The target was ribonuclease VapC.

Target sequence: MRPAAREWWETLMNGAVSVGLPWVAILGFIRIATNPRIFDRPLDAESACMRVRSWLGRPQTVFIHPGDRHADILFGLLEAAGTAANLTTDAHLAALAIEHQAELHSTDADMARFPGLRWINPLA

Starting binder sequence: MRFLSRNGRGTRAILQFGALEIEEREGDRLWDAVEEAERRGASEEEIERARERLRAFQRVARAIMNFQVAFLEELFEEMEELAREEARQ

Predicted structure:
């Protein structure tokens, strides 16, 4: 009989773990990685796109898009926070995670501000 | 780092890349400072000091980006290793 830790592990694998790469994050990666003001040796566009194609082609990658509930969730998060401005993209990511019943993995501590979000800090 | 199963079907994880944490405005400001010093004809030492500040920012930005990319790729490798272990059962 396998230990409880192994049982948790096997449940995870049987559940088909998926990684969602939101387009706002993909676009941010491409824009930043190719910017010579930010990197002295930036990627060219072909190399940045090749990296993204590699990630999108992995069997565990899924597309995550706003669905029918996205606007209601997003606007609710912003109204509860009482502000938008620099939080707008964070709230969008949180709303994607909530709508799709997913965990949001981010090092951004502002994610603690969103009720209903399952936020995981990979550095914690 | 581990992802947890949700609703019996599996867990979807959404990853925020470190690119969103890099302050483009600071890169623009430091870049413009080098150009302004060069255009103004500042001393070679002043120009080099401006260039060093830009390079320091660029090194930090590279570290942030490399960390986030490595994390994502390590995650994919871990998931593949898990799949291989499951296949041996």
């Amino acid at each position: 009989m396998r230990p409880a830790a192994r049982e948790w592990w096997e449940t995870l694998m049987n559940g088909a773990v998926s990684v969602g790469l939101p387009w706002v994050a993909i676009l941010g990666f491409i824009r930043i990685a190719t910017n010579p003001r930010i990197f002295d040796r930036p990627l060219d566009a072909e190399s940045a796109c090749m990296r993204v194609r590699s990630w999108l082609g992995r069997p565990q990658t899924v597309f995550i898009h706003p669905g029918d509930r996205h606007a209601d969730i997003l606007f609710g998060l912003l109204e509860a926070a009482g502000t938008a401005a620099n939080l707008t993209t964070d709230a969008h990511l949180a709303a994607l995670a909530i709508e799709h019943q997913a965990e949001l993995h981010s090092t951004d501590a502002d994610m603690a501000r969103f009720p209903g979000l399952r936020w995981i800090n990979p550095l914690a | 780092m581990r992802f947890l199963s949700r609703n019996g079907r599996g867990t979807r994880a959404i990853l925020q890349f470190g690119a969103l944490e890099i302050e483009e405005r600071e890169g623009d400001r430091l870049w413009d400072a080098v150009e302004e010093a060069e255009r103004r004809g500042a001393s070679e030492e002043e120009i080099e000091r401006a260039r060093e500040r830009l390079r320091a920012f660029q090194r930090v930005a590279r570290a942030i980006m490399n960390f986030q990319v490595a994390f994502l790729e390590e995650l994919f490798e871990e998931m593949e290793e898990l799949a291989r272990e499951e296949a041996r059962q």

All structures and binding effects described here were computed, not measured.

The first mutant changed arginine 9 to threonine and phenylalanine 17 to leucine in the binder, and was expected to leave affinity intact. Both loop residues kept their roles: position 9 only grazed the target, while Leu17 retained the packing against target Leu21, Ala25, Phe29 and Trp55 and added Ile26. This hydrophobic patch apparently did not require a ring. The start remained the best design so far, and only predicted improvements were carried forward.

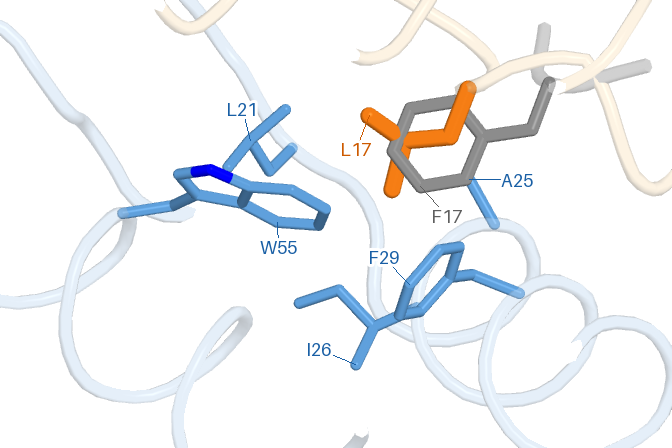
Phenylalanine 17 to leucine, with the old side chain gray, the new one orange, and target residues including Leu21, Phe29 and Trp55 blue. These views use one predicted model apiece and draw its polar contacts as dashes; a bond that most other predictions lack is treated as absent in the text.

Changing leucine 20 to methionine and methionine 65 to glutamate would, on this prediction, make binding weaker. Binder Met65, in the second helix, had lain against target Phe29, Ile32, Ala33 and Phe39, whereas Glu65 reached only Phe39. Position 20 made glancing contact either way, so a charge in this nonpolar patch was the likelier cause.

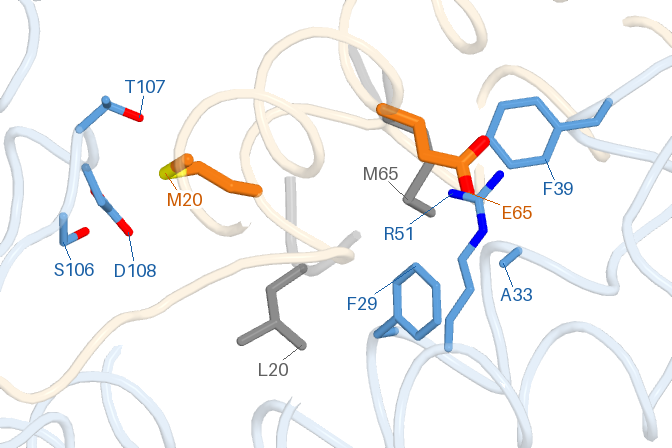
Methionine 65 to glutamate and leucine 20 to methionine, with target Phe29, Ala33, Phe39 and Asp108.

For tryptophan 31 to asparagine with glutamine 58 to arginine, binding was expected to hold. Binder Asn31 stayed against target Arg37 and hydrogen-bonded to its backbone. Binder Arg58 kept target Ile38, adding a salt bridge to Asp40 and a hydrogen bond to the Pro36 backbone. These polar contacts may only have repaid the cost of displacing water.

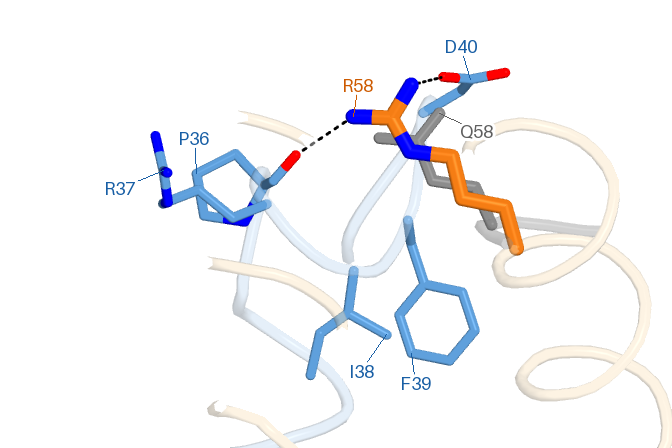
Glutamine 58 to arginine, with the target loop from Pro36 to Asp40.

With methionine 1 to phenylalanine and glutamate 73 to aspartate, predicted binding seemed level with the best design so far. The binder's first residue contributed little contact in either form. Its Asp73, though shorter than glutamate, preserved the salt bridge to target Arg51 and the hydrogen bond to Trp55.

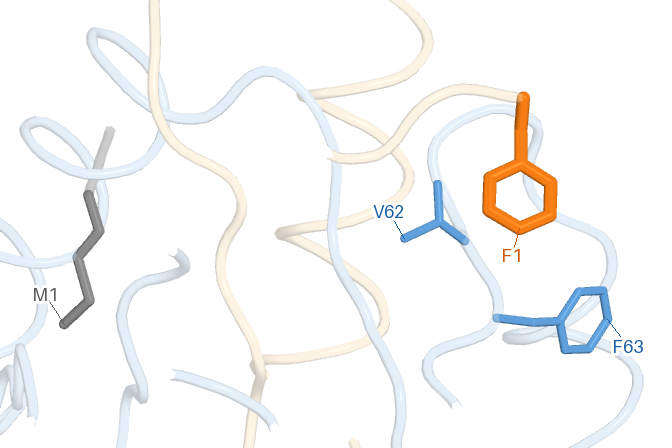
Methionine 1 to phenylalanine, with target Val62 and Phe63 and the old binder laid onto the new pose.

The substitutions methionine 65 to histidine and leucine 72 to phenylalanine were expected to lower affinity sharply. The complex could not be modelled reliably, so the new contacts were unknown. A polar ring may have suited the hydrophobic patch around target Phe29 poorly, or binder Phe72 may have crowded target Trp55, where leucine had rested.

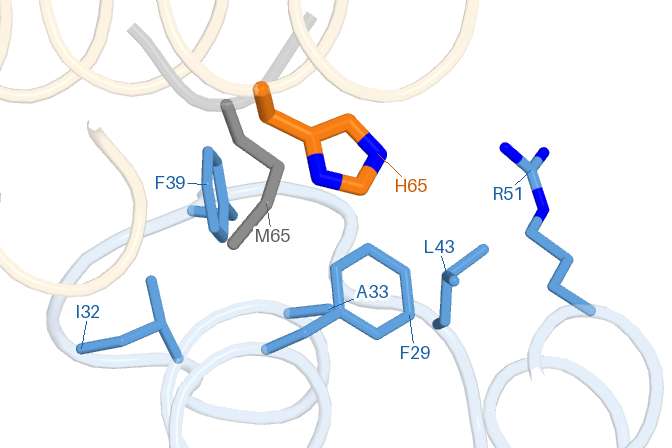
Methionine 65 to histidine, with target Phe29, Ile32, Ala33 and Phe39.

Changing leucine 15 to tyrosine and phenylalanine 71 to tyrosine would, as modelled, make binding much stronger. In the binder's strand, position 15 kept its backbone hydrogen bond to target Gly20 but exchanged packing on Val19 and Leu21 for His105. Binder Phe71 had made no lasting contact, whereas Tyr71 lay against target His105 and Pro122 and hydrogen-bonded to the histidine, as its added hydroxyl allowed. Engaging His105 from both strand and helix plausibly explained the gain, although neither tyrosine was tested alone. This mutant became the best design so far.

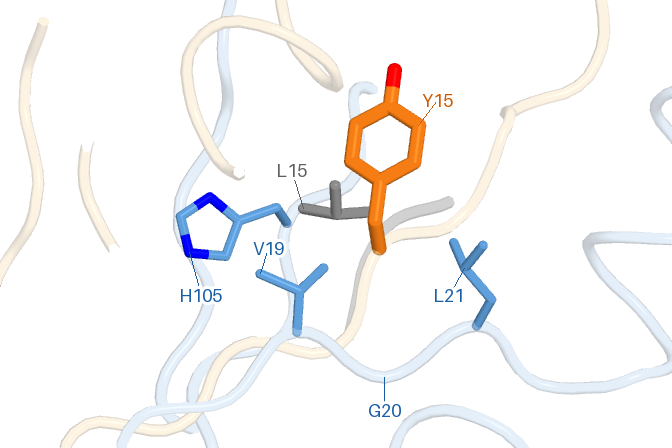
Leucine 15 to tyrosine, with target Val19, Gly20, Leu21 and His105.

For alanine 13 to arginine with arginine 62 to aspartate, the prediction was that binding would hold. Binder Arg13 kept the backbone pairing with target Ser18 and Gly20 and the contact with His105. Binder Asp62 lost a hydrogen bond to the target's Arg41 backbone but still touched Phe39, suggesting that the bond was dispensable.

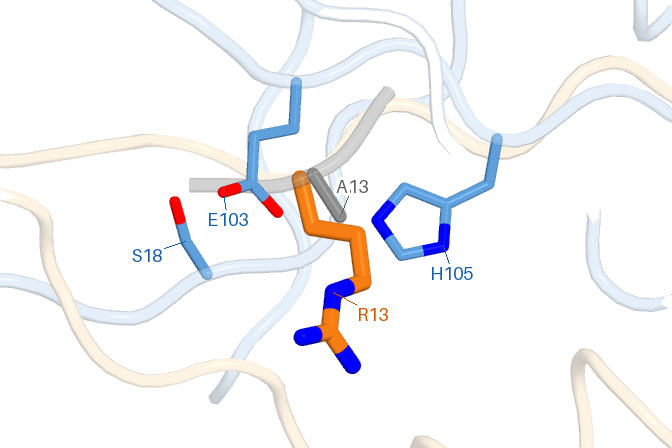
Alanine 13 to arginine, with target Ser18, Glu103 and His105.

With tyrosine 71 to glutamine and leucine 72 to phenylalanine, computed binding seemed far weaker than for the best design so far. Binder Gln71 lost hold of target His105 and Pro122, while Phe72 kept target Leu21 and Trp55 and added Val19. Losing the tyrosine was the more visible explanation, but Phe72 had now appeared in two large predicted losses and could have shared the blame.

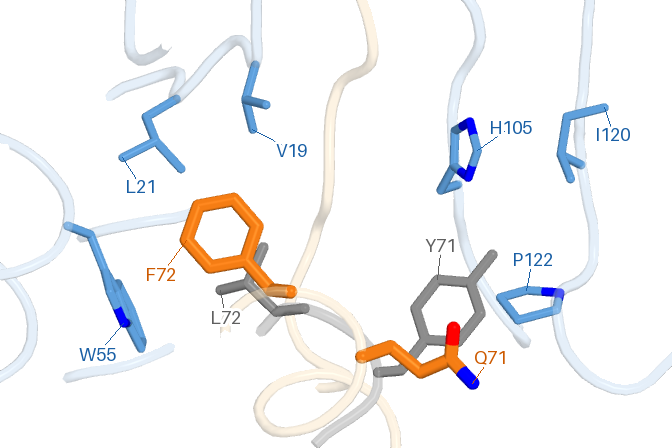
Tyrosine 71 to glutamine and leucine 72 to phenylalanine, with target Leu21, Trp55, His105 and Pro122.

Changing arginine 2 to serine and glutamate 73 to leucine was expected to preserve affinity. Binder position 2 had no settled contact before or after. Its Leu73 gave up the hydrogen bond to target Trp55 and merely brushed that residue and Arg58, so an acid here appeared optional.

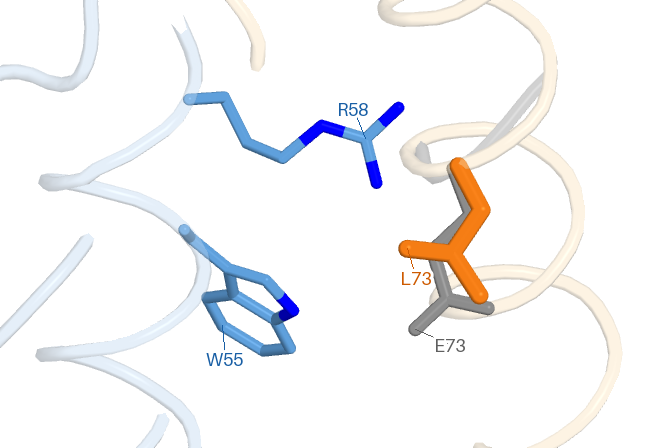
Glutamate 73 to leucine, with target Trp55 and Arg58.

The substitutions phenylalanine 17 to tryptophan and leucine 20 to valine would, by prediction, make binding no different. Binder Trp17 extended its packing beyond target Phe29 and Trp55 to Leu21, Ala25 and Ile26. Position 20 meanwhile moved from target Ile32 to Asp108, a less natural partner for a nonpolar side chain. Either the effects cancelled or neither mattered much.

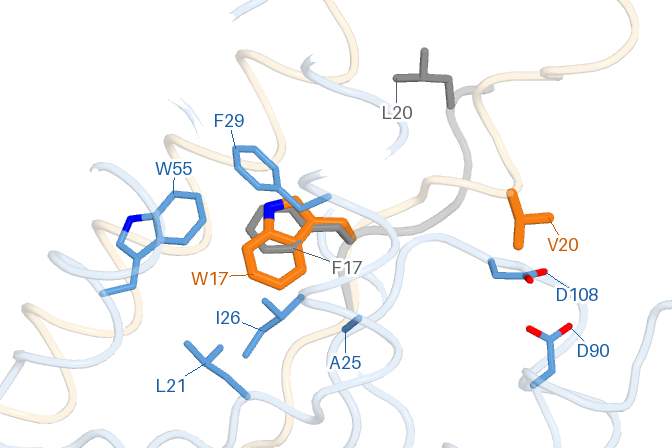
Phenylalanine 17 to tryptophan and leucine 20 to valine, with target Leu21, Phe29, Trp55 and Asp108.

For isoleucine 14 to tryptophan with phenylalanine 17 to tyrosine, binding was expected to stay about the same. Binder Ile14 had nestled among target Pro22, Ile64, Leu96, Ala97, Ala102 and Leu104, with backbone bonds to Glu103 and His105. Trp14 replaced all this with a backbone bond to target Gly20, and the neighboring strand pairing rearranged. Binder Tyr17 left target Phe29 and Trp55 for Ile32. The contacts did not explain why so much lost packing was tolerated.

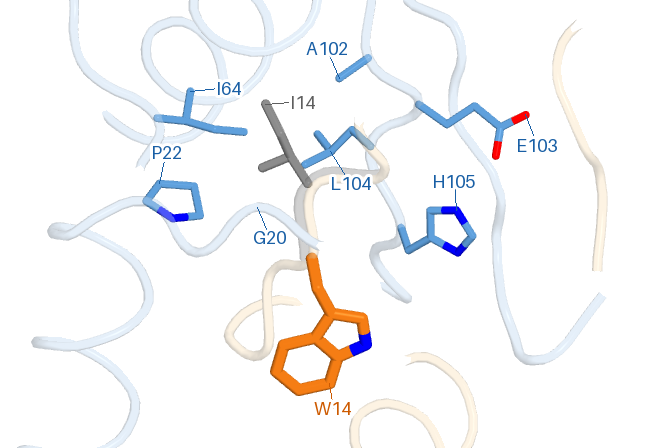
Isoleucine 14 to tryptophan, with target Gly20, Pro22, Ile64 and Leu104.

With glutamate 21 to leucine and phenylalanine 76 to tyrosine, modelled binding seemed weaker than for the best design so far. Binder Leu21 could not keep the hydrogen bond to target Thr107. Binder Tyr76 retained its packing on target Val19, Trp55, Arg58 and Thr61, and added hydrogen bonds to Thr61 and the Trp55 backbone. The loss could have come from the missing Thr107 bond or from confining a hydroxyl in that site.

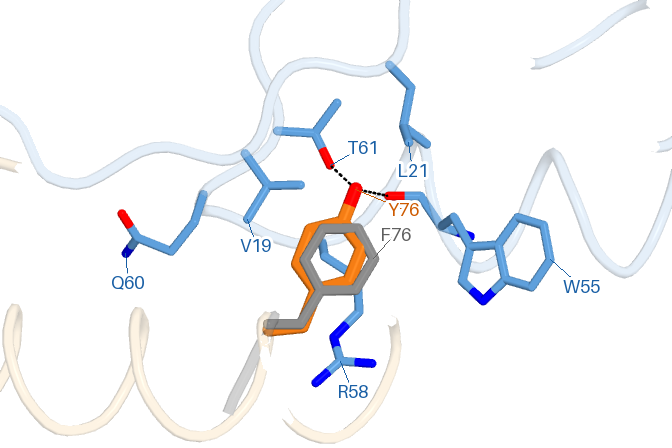
Phenylalanine 76 to tyrosine, with target Val19, Trp55, Arg58 and Thr61.

Changing glycine 10 to leucine and glutamate 21 to glutamine was expected to leave affinity unchanged. In the binder's loop, Leu10 traded a backbone bond to target Gly15 for one to Glu103 and leaned on Ala102 and Arg118. Binder Gln21 touched target Asp108 and hydrogen-bonded to the Thr107 backbone, suggesting that a neutral polar group could stand in for the acid.

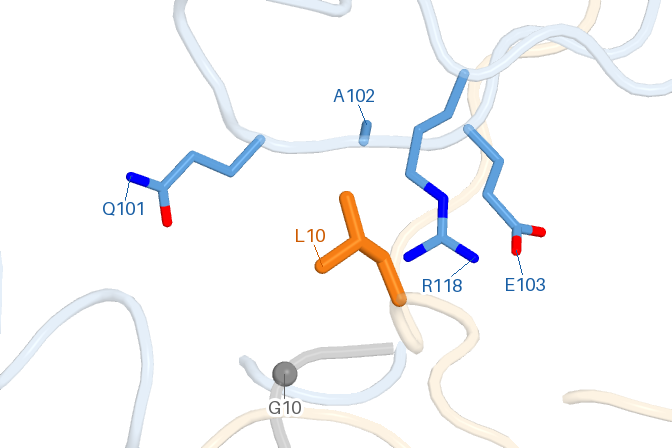
Glycine 10 to leucine, with target Ala102, Glu103 and Arg118 and the old binder laid onto the new pose.

Combining alanine 13 to arginine with phenylalanine 76 to aspartate would, on this prediction, weaken binding. Binder Arg13 gained a salt bridge to target Glu103. Binder Asp76 stayed against target Arg58 and hydrogen-bonded to Thr61, but lost Val19 and Trp55. Because Arg13 had been tolerated earlier, the lost hydrophobic packing was the probable cause.

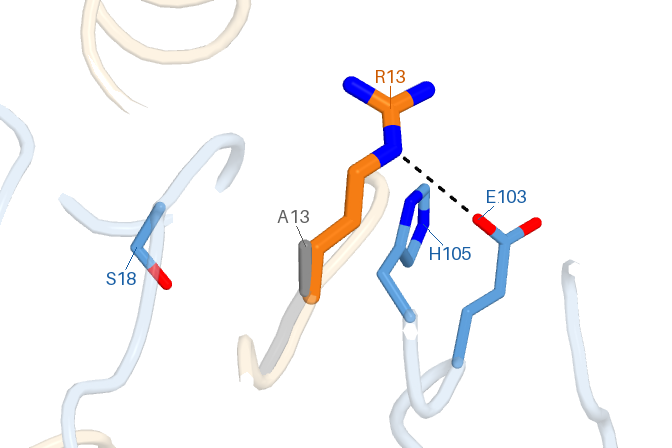
Alanine 13 to arginine, with target Ser18, Glu103 and His105.

For alanine 61 to tryptophan with arginine 62 to phenylalanine, binding was predicted to hold. Both binder positions still met target Phe39. Trp61 also reached target Ile38, while Phe62 gave up the bond to the target's Arg41 backbone. Extra aromatic bulk against this loop appeared to offer no net benefit.

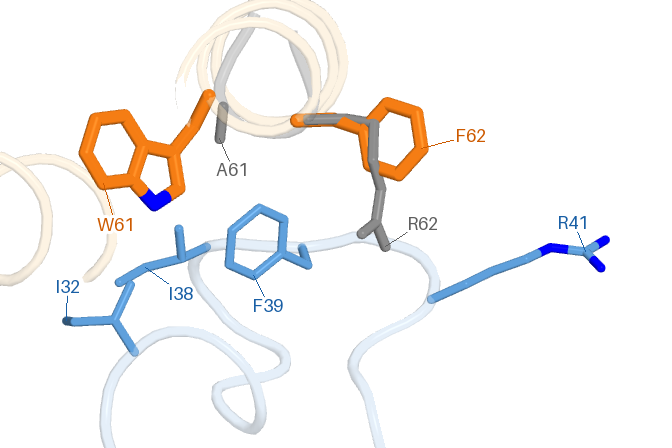
Alanine 61 to tryptophan and arginine 62 to phenylalanine, with target Ile38, Phe39 and Arg41.

With phenylalanine 3 to serine and arginine 62 to glutamate, predicted binding seemed stronger than for the best design so far. Binder position 3 had no persistent contact in either form, and Glu62 kept target Phe39 while losing the bond to the Arg41 backbone. The contacts therefore did not explain the gain. An acid might have suited the surroundings of target Arg41, but the earlier Asp62 mutant had shown no benefit. Both substitutions were carried forward.

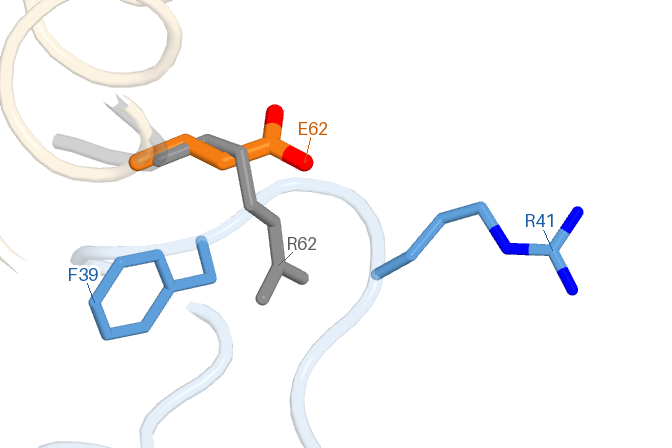
Arginine 62 to glutamate, with target Phe39 and Arg41.

Changing glycine 27 to aspartate and glutamine 58 to arginine was expected to lower affinity greatly. No dependable binding arrangement emerged. Previously, binder Gly27 had skimmed target Arg37, and binder Gln58 had bonded to the target's Pro36 backbone while resting on Ile38, Phe39 and Asp40. The earlier tolerance of Arg58 cast suspicion on Asp27, perhaps for lack of room, although the surrounding binder sequence had differed then.

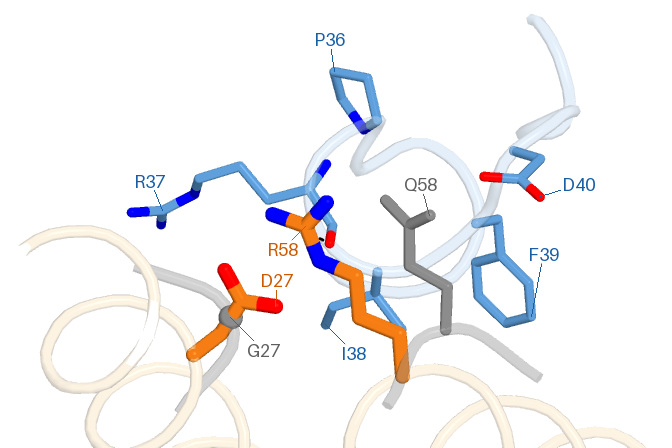
Glycine 27 to aspartate and glutamine 58 to arginine, with target Pro36 through Asp40.

The substitutions phenylalanine 76 to isoleucine and glutamate 86 to leucine would, as computed, make binding stronger. Binder Ile76 lost target Thr61 but kept Val19, Trp55 and Arg58. Near the end of the same helix, Leu86 settled against target Met13, where glutamate had found no stable partner. Binder Gly10 and Thr11 also gained contacts. Extending the helix's hydrophobic face may have helped, though the two contributions could not be separated. Both substitutions were kept.

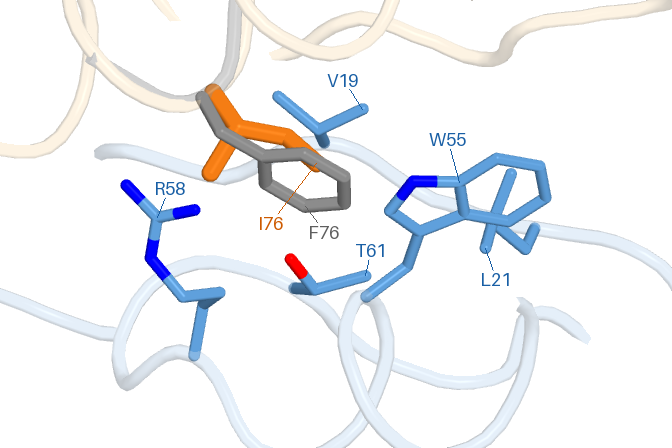
Phenylalanine 76 to isoleucine, with target Val19, Trp55, Arg58 and Thr61.

That mutant was the best design overall, with a confidently modelled interface and predicted binding far stronger than that of the start. It differed from the start in carrying Ser3, Tyr15, Glu62, Tyr71, Ile76 and Leu86.

Final binder sequence: MRSLSRNGRGTRAIYQFGALEIEEREGDRLWDAVEEAERRGASEEEIERARERLRAFQRVAEAIMNFQVAYLEELIEEMEELARELARQ

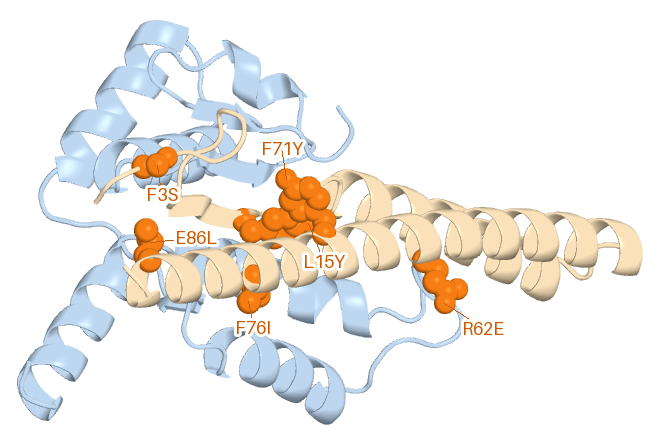
The whole final complex, with the target pale blue, the binder pale orange and side chains that differ from the start as orange spheres.

The predictions favored a binder whose strand, around positions 12 to 16, paired through its backbone with target Ser18, Gly20, Glu103 and His105, with tyrosines at binder positions 15 and 71 meeting that histidine. Along the second helix they favored nonpolar, nonaromatic side chains: Met65 against target Phe29 and Phe39, Leu72 and Ile76 around target Trp55, and Leu86 on target Met13. Acids in the first helix faced target Arg31 and Arg37, although these were never varied. Binder positions 13, 17, 61, 62 and 73 accepted quite different side chains, and added bulk or salt bridges did not reliably help.

The mutants predicted to bind more weakly argued against charged or polar groups at binder positions 65 and 76, and against removing Tyr71. Less clearly, they disfavored Phe72, Leu21 and Asp27 in the binder. Every substitution had been made alongside another, so each of these preferences remained an inference.